# Minibinder mutations against a YCII-related domain

A histidine sits midway along a helix of the target, a YCII-related domain-containing protein. The site around it takes in methionine, valine and alanine side chains, along with an arginine and a tyrosine from another helix.

Target sequence: MYLVVGEQQMPAGTPEARRAQYAHMAEVVRQSPGFVRGWWGSDEADQEIGHALVVLDSREHALEFAATVARYVPDLRLRVVAVDVTASAP

Starting minibinder, 65 residues: DPEVDRVIRQMREAAEAGDERELMFLGFKGSYVVARAPDPEEARERVTPVFLELLREVRERKAAQ

Co-folded model of the target and the binder:
Amino acid sequence: MYLVVGEQQMPAGTPEARRAQYAHMAEVVRQSPGFVRGWWGSDEADQEIGHALVVLDSREHALEFAATVARYVPDLRLRVVAVDVTASAP
Amino acid sequence: DPEVDRVIRQMREAAEAGDERELMFLGFKGSYVVARAPDPEEARERVTPVFLELLREVRERKAAQ
């Protein structure tokens, strides 16, 4: 599995606006080939910084996803991570 | 909101052309259009279902080929 991590400057707005933006973004992202799950939220220290963490099932799907997102938001900071170990609560 | 109307029109055009990659790009663009709308929740309720319906239609046409 692969993890794509992104951070970007979000438009200034209300918590309602950020929630609506994240909700729409989540619906779009979950349509990406190989999508497993994702999280969208605001930086604890600066709510104008948005974070996204997306798990995809393969390297190819992760690289295609990252390329698609980078095309739209060229100043978005993206990292593609090969996941070597996972763990979850019992 | 004219920005919401515009992005929806662009999504329909991409779907009509069968351009899944452009439609996905417009889906991401839609998140900013929603955030900037005068009523972001109303904008989301308009934009998100249109995107999902059009994407399903494009994918169904490709699967039938």
């Amino acid at each position: 599995m692969y993890l794509v991590v992104g951070e970007q400057q979000m438009p200034a707005g209300t918590p309602e606006a950020r929630r609506a933006q994240y909700a729409h973004m989540a619906e779009v992202v979950r349509q990406s080939p190989g999508f497993v799950r994702g999280w969208w939220g605001s930086d604890e220290a600066d709510q104008e910084i948005g974070h996204a963490l997306v798990v995809l099932d393969s390297r190819e799907h992760a690289l295609e996803f990252a390329a698609t997102v980078a095309r739209y938001v060229p100043d978005l900071r993206l990292r593609v991570v090969a996941v070597d170990v996972t763990a979850s609560a019992p | 909101d004219p920005e919401v109307d515009r992005v929806i029109r662009q999504m329909r055009e991409a779907a009509e052309a069968g351009d899944e990659r452009e439609l996905m790009f417009l889906g991401f663009k839609g998140s900013y259009v929603v955030a900037r709308a005068p009523d972001p929740e109303e904008a989301r309720e308009r934009v998100t279902p249109v995107f999902l319906e059009l994407l399903r239609e494009v994918r169904e046409r490709k699967a039938a080929q």

All structures and binding outcomes here are computed, and only experiments could confirm them. The binder meets the target with helices 2 and 3. Each mutant is made from the current lead and compared with it, and its mutations carry forward only if it takes over. Residues belong to the binder unless marked as the target's.

## 1. E22Y+T48Y

E22 forms a salt bridge with target R71, while T48 hydrogen-bonds to target H24 and rests against target E27. This mutant is predicted to bind far worse. No reliable pose emerges, but trading two polar contacts for bulky rings may be the cause.

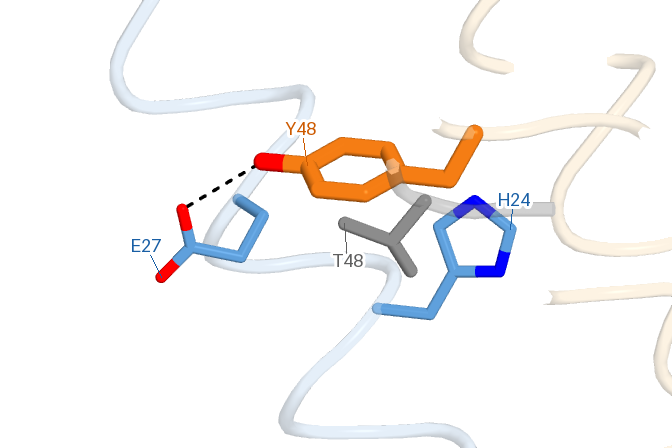
T48Y beside target H24 and E27, with the old side chain gray, the new one orange and target residues blue. These views use one predicted model apiece and draw its polar contacts as dashes; the discussion ignores those that don't recur across predictions.

## 2. S31H+R59Y

S31 lies against target M25, and R59 hydrogen-bonds to the backbone of target Q31. In this binder, the pair is a large setback for predicted binding. The complex cannot be modelled with confidence; histidine may be too large for position 31.

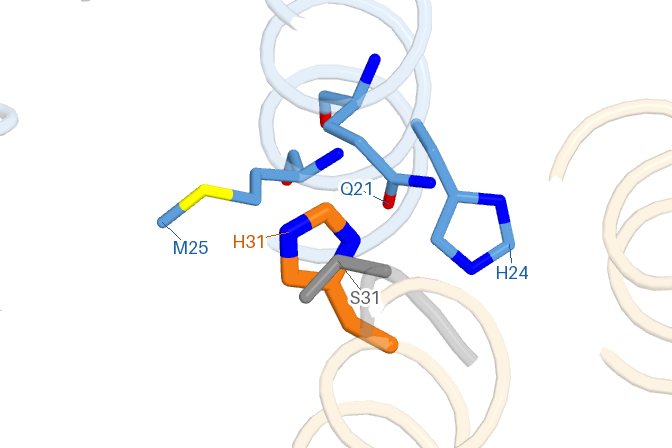
S31H with target Q21, H24 and M25.

## 3. S31T+Y32F+F51M+R59L

Y32 and R59 hydrogen-bond to target Q8 and Q31 respectively, while S31 and F51 touch target M25 and V28. Following these mutations, predicted binding is greatly reduced. The binder's placement is uncertain, though neither F32 nor L59 could supply the old side-chain hydrogen bonds.

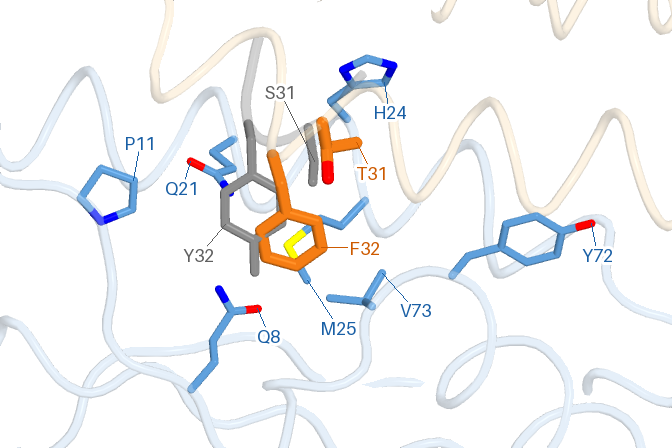
Y32F+S31T with target Q8, M25, Y72 and V73.

## 4. S31A+A35G

On helix 2, S31 contacts target M25 and A35 contacts target Q21. The pair is expected to leave the binder holding more tightly, and this mutant becomes the current lead. A31 meets both target H24 and M25, while G35 only grazes target A17 and Q21. A small nonpolar group plausibly suits the methionine better than a hydroxyl, though neither mutation is tested alone.

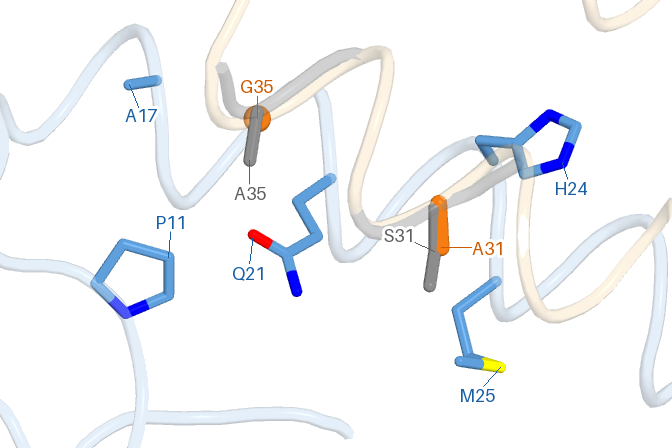
S31A+A35G with target A17, Q21, H24 and M25.

## 5. R21W+F25E

R21 sits near the like-charged target R71, and F25 leans on target T68 and R71. In the model, this mutant associates about as readily as the current lead. W21 makes no lasting contact, and E25 forms a salt bridge with target R71, perhaps offsetting the lost ring.

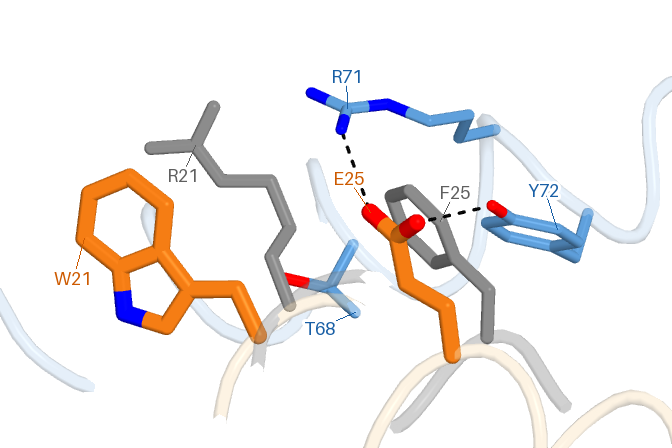
R21W+F25E with target T68, R71 and Y72.

## 6. K29Y+R36K

K29 rests on target Y72, and R36 on target P11. The prediction here is about the same binding. Neither new residue keeps a steady contact, and F25 leaves target R71, suggesting that these contacts contribute little.

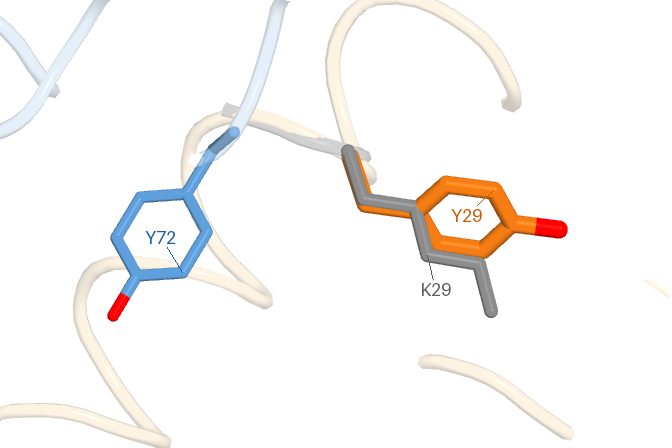
K29Y with target Y72.

## 7. M24Y+F25Y+G30P+R59F

M24 brushes target V28 and S32, F25 contacts target T68 and R71, G30 skims target H24, and R59 bonds to target Q31. Together, the mutations are a major setback for computed binding. Y24 gains a hydrogen bond to target S32, but F59 disengages and F28 loses target M25 and Y72. Proline may also distort helix 2.

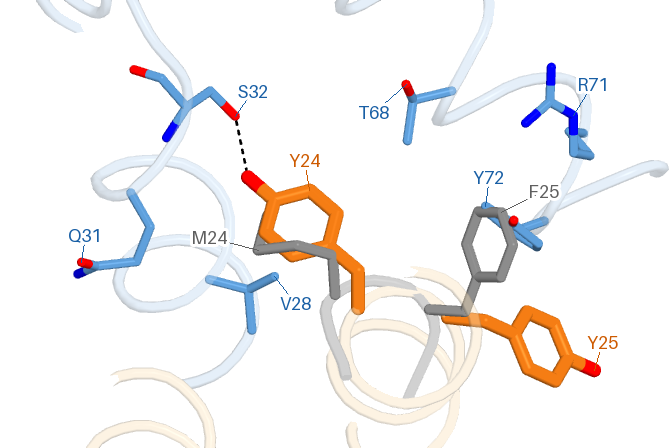
M24Y+F25Y with target V28, S32, T68, R71 and Y72.

## 8. Y32I+P40W

Y32 hydrogen-bonds to target Q8 and lies against target Y72 and V73; P40 touches target A17. After this change, modelled binding falls sharply. W40 spreads over target E16, A17 and A20, but I32 keeps only target Y72. The added surface may not compensate for losing tyrosine's ring and hydroxyl.

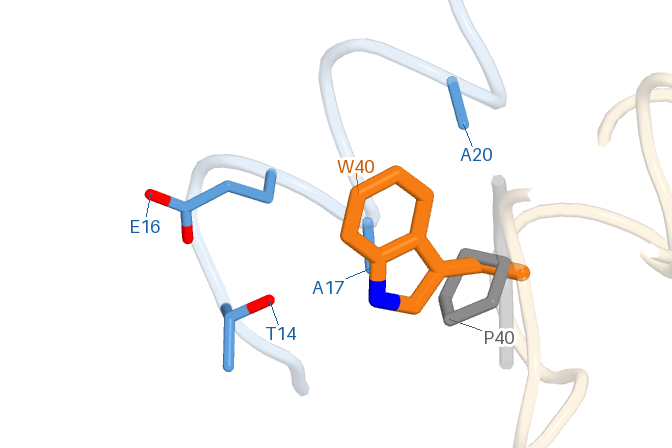
P40W with target E16, A17 and A20.

## 9. M24Q+F25V+G35L+E41L

F25 contacts target T68 and R71, whereas M24, G35 and E41 only graze the target. These mutations are predicted to leave the binder holding less tightly. Q24 bonds to the backbone of target V28, and L35 reaches target P11, A17, R18 and Q21, yet F28 loses target Y72. Bulk at position 35 may shift the helix.

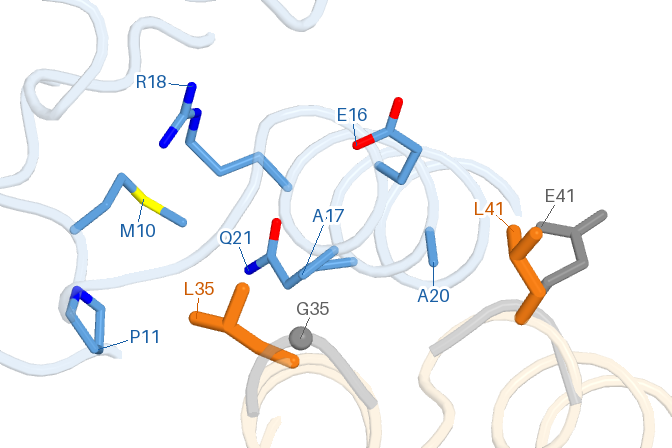
G35L+E41L with target P11, E16, A17, R18, A20 and Q21.

## 10. R21E+K29E

R21 places a positive charge near target R71, and K29 lies on target Y72. This mutant is computed to associate more readily and becomes the current lead. E21 makes a backbone hydrogen bond with target Y72, E29 has no stable contact, and F25 leaves target R71. Relief of charge repulsion is a plausible reason.

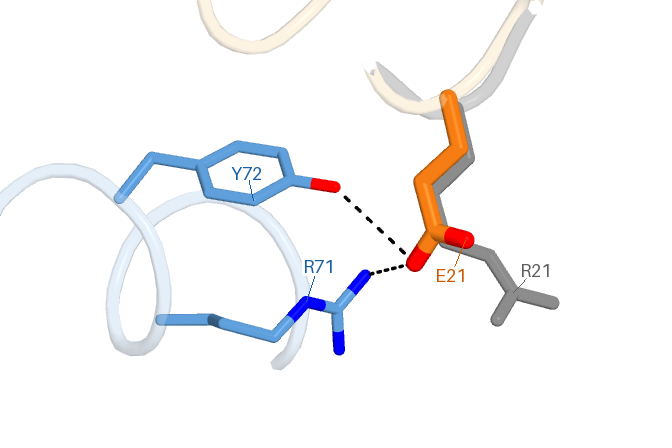
R21E with target R71 and Y72.

## 11. E21H+R44Q

E21 has its backbone hydrogen bond with target Y72, and R44 contacts target A20. This mutant is predicted to bind about the same. H21 keeps the bond and Q44 touches target A20 and H24, so neither original charge seems essential.

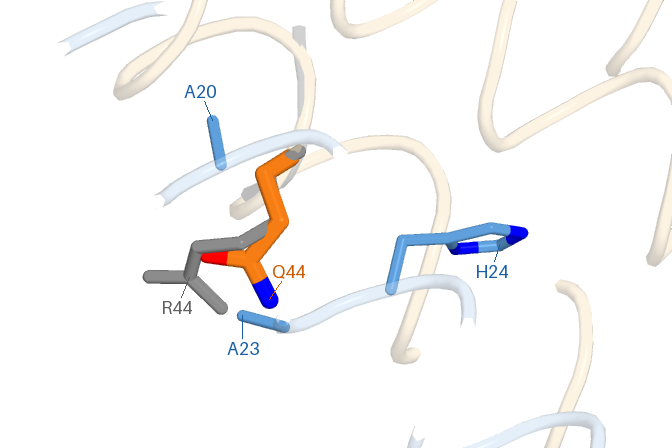
R44Q with target A20, A23 and H24.

## 12. F25Y+E41D+F51L+L55E

F25, F51 and L55 rest on target Y72, V28 and Q31 respectively, while E41 grazes target A20. Introduced together, the mutations are a large predicted setback. Y25 keeps its partner, but L51 and E55 scarcely reach the target. Lost hydrophobic packing along helix 3 is a likely contributor.

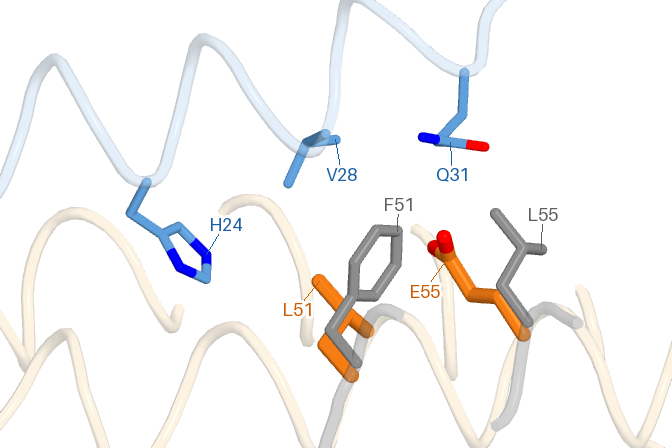
F51L+L55E with target H24, V28 and Q31.

## 13. P2E+F25K+G35A+R44H

P2 has no steady partner, F25 touches target Y72, G35 skims target A17 and Q21, and R44 meets target A20. Following these mutations, computed binding is essentially unaltered. K25 and H44 retain those partners, and A35 settles against target Q21. Position 35 appears to tolerate either small residue.

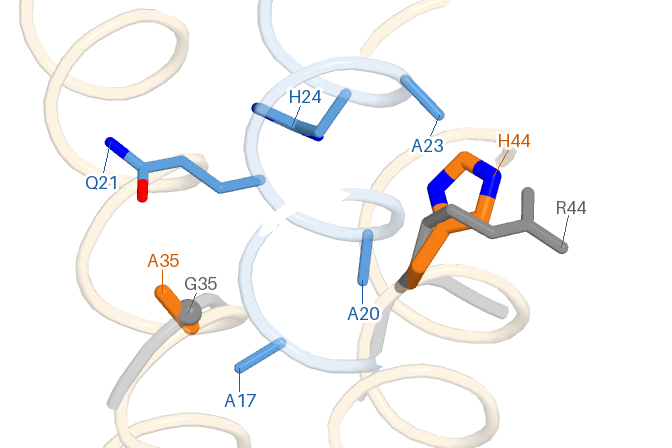
G35A+R44H with target A17, A20, Q21 and A23.

## 14. E41D+L52F

E41 brushes target A20, and L52 sits against target E27 and Q31. The pair is expected to loosen binding greatly. F52 keeps only target Q31, and D41 remains marginal. These modest contact changes do not explain so large a drop.

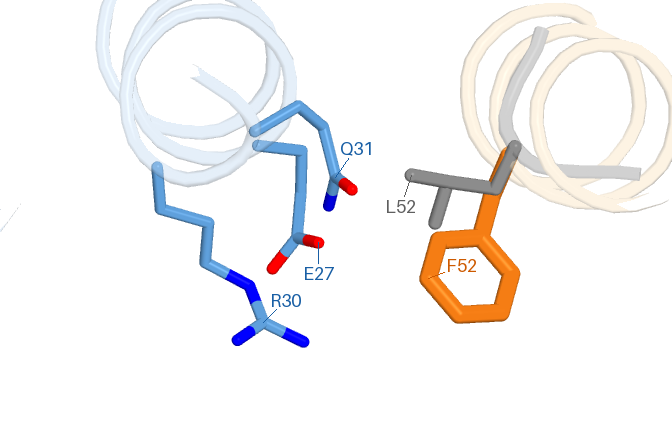
L52F with target E27, R30 and Q31.

## 15. G27F+Y32F

G27 makes a backbone hydrogen bond with target H24; Y32 bonds to target Q8 and nestles among target Q21, M25 and V73. The modelled mutant associates far less readily than the current lead. F27 keeps the bond and adds packing, but F28 loses target V28 and V29, and F32 touches only target P11. Crowding at position 27 and the missing hydroxyl may both matter.

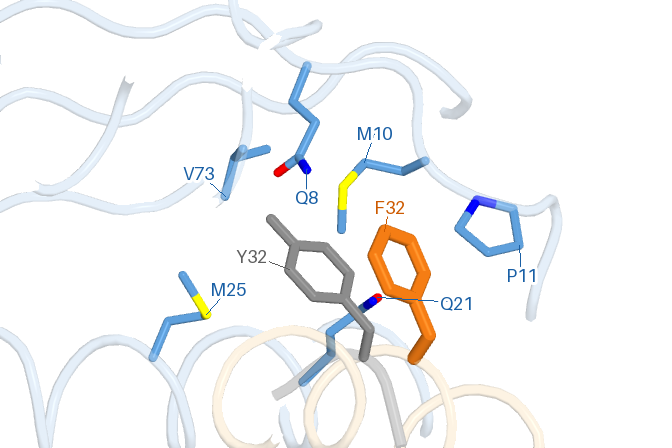
Y32F with target Q8, P11, Q21, M25 and V73.

## 16. R44V+F51E

R44 contacts target A20, and F51 covers target V28. The prediction for this mutant is far worse binding. V44 retains its partner and E41 gains a salt bridge with target R19, but E51 hardly touches the target and Y32 loses much of its packing. A carboxylate probably suits the nonpolar valine poorly.

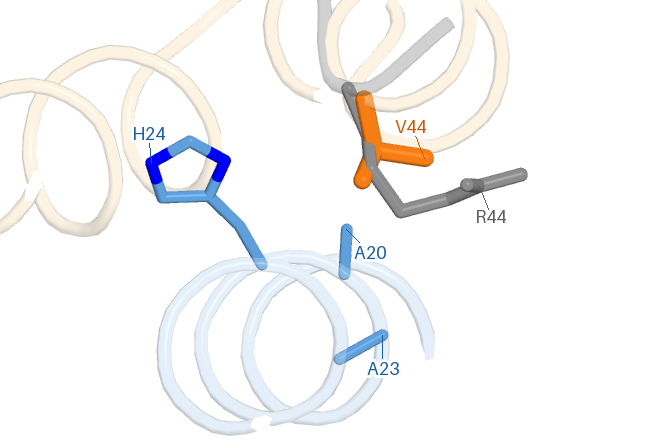
R44V with target A20, A23 and H24.

## 17. G30T+F51N

G30 skims target H24, and F51 lies on target V28. In this binder, the pair is a severe setback for predicted binding. T30 contacts target H24 as A31 loses it, and N51 makes only glancing contact. Every mutant replacing F51 fares far worse, which points to a need for its ring, although other mutations always accompany the change.

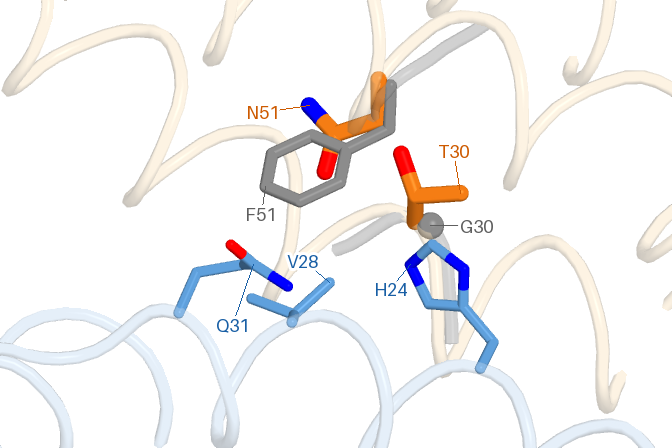
G30T+F51N with target H24, V28 and Q31.

## 18. L23V+F25K+F28L+K62A

L23 and K62 lack steady target contacts, F25 touches target Y72, and F28 sits among target M25, V28, V29, V69 and Y72. Following these mutations, predicted binding is enhanced, and this mutant becomes the current lead. K25 keeps target Y72, and L28 contacts target M25, V28, Y72 and V73. V47 gains target H24 and F51 gains target Q31, though a few other contacts lapse. The smaller leucine may let the helices settle differently, but its effect is not isolated.

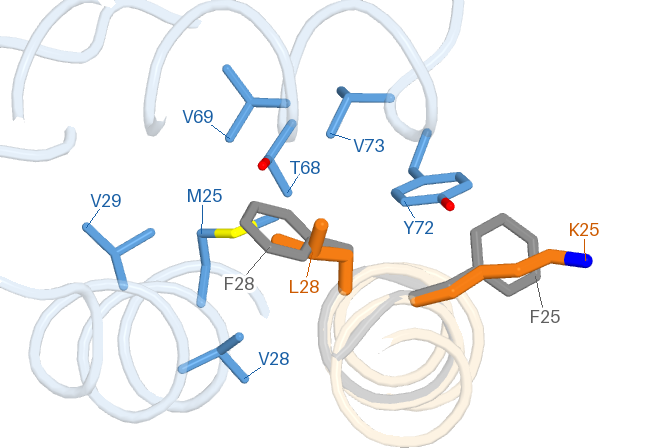
F25K+F28L with target M25, V28, Y72 and V73.

## The final design

Mutant 18 is the best overall and is predicted to bind far better than the start. It carries R21E+L23V+F25K+F28L+K29E+S31A+A35G+K62A. In its confidently modelled interface, E21 forms a salt bridge with target R71 and a hydrogen bond with target Y72.

Final sequence: DPEVDRVIRQMREAAEAGDEEEVMKLGLEGAYVVGRAPDPEEARERVTPVFLELLREVRERAAAQ

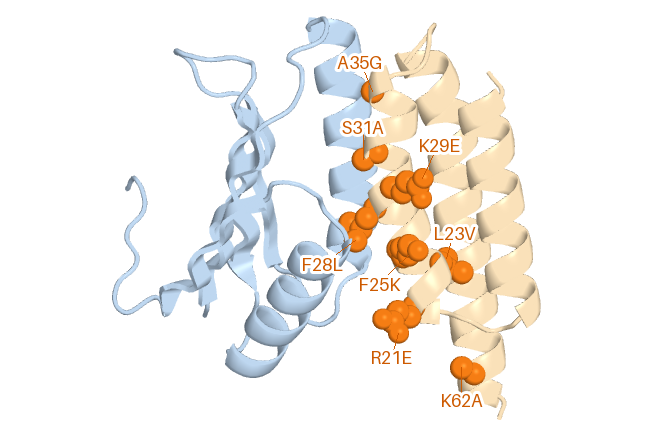
The final complex, with the target pale blue, the binder pale orange and side chains that differ from the start as orange spheres.

## What this target wants

On helix 2, the predictions favor a compact nonpolar face against target H24, M25 and V28: glycine at 27, leucine at 28 and alanine at 31. They also favor tyrosine at 32 to bond with target Q8, glycine or alanine at 35, and glutamate or histidine at 21, near target R71 and Y72. Position 25 tolerates either charge.

On helix 3, they favor keeping F51 on target V28, L52 and L55 against target Q31, and the hydrogen bonds from T48 to target H24 and from R59 to the backbone of target Q31.

Because the mutations come in groups, each preference is an inference. The predictions lean against bulk at 27, 31 or 35, proline within helix 2 and, most consistently, replacing Y32, F51 or R59.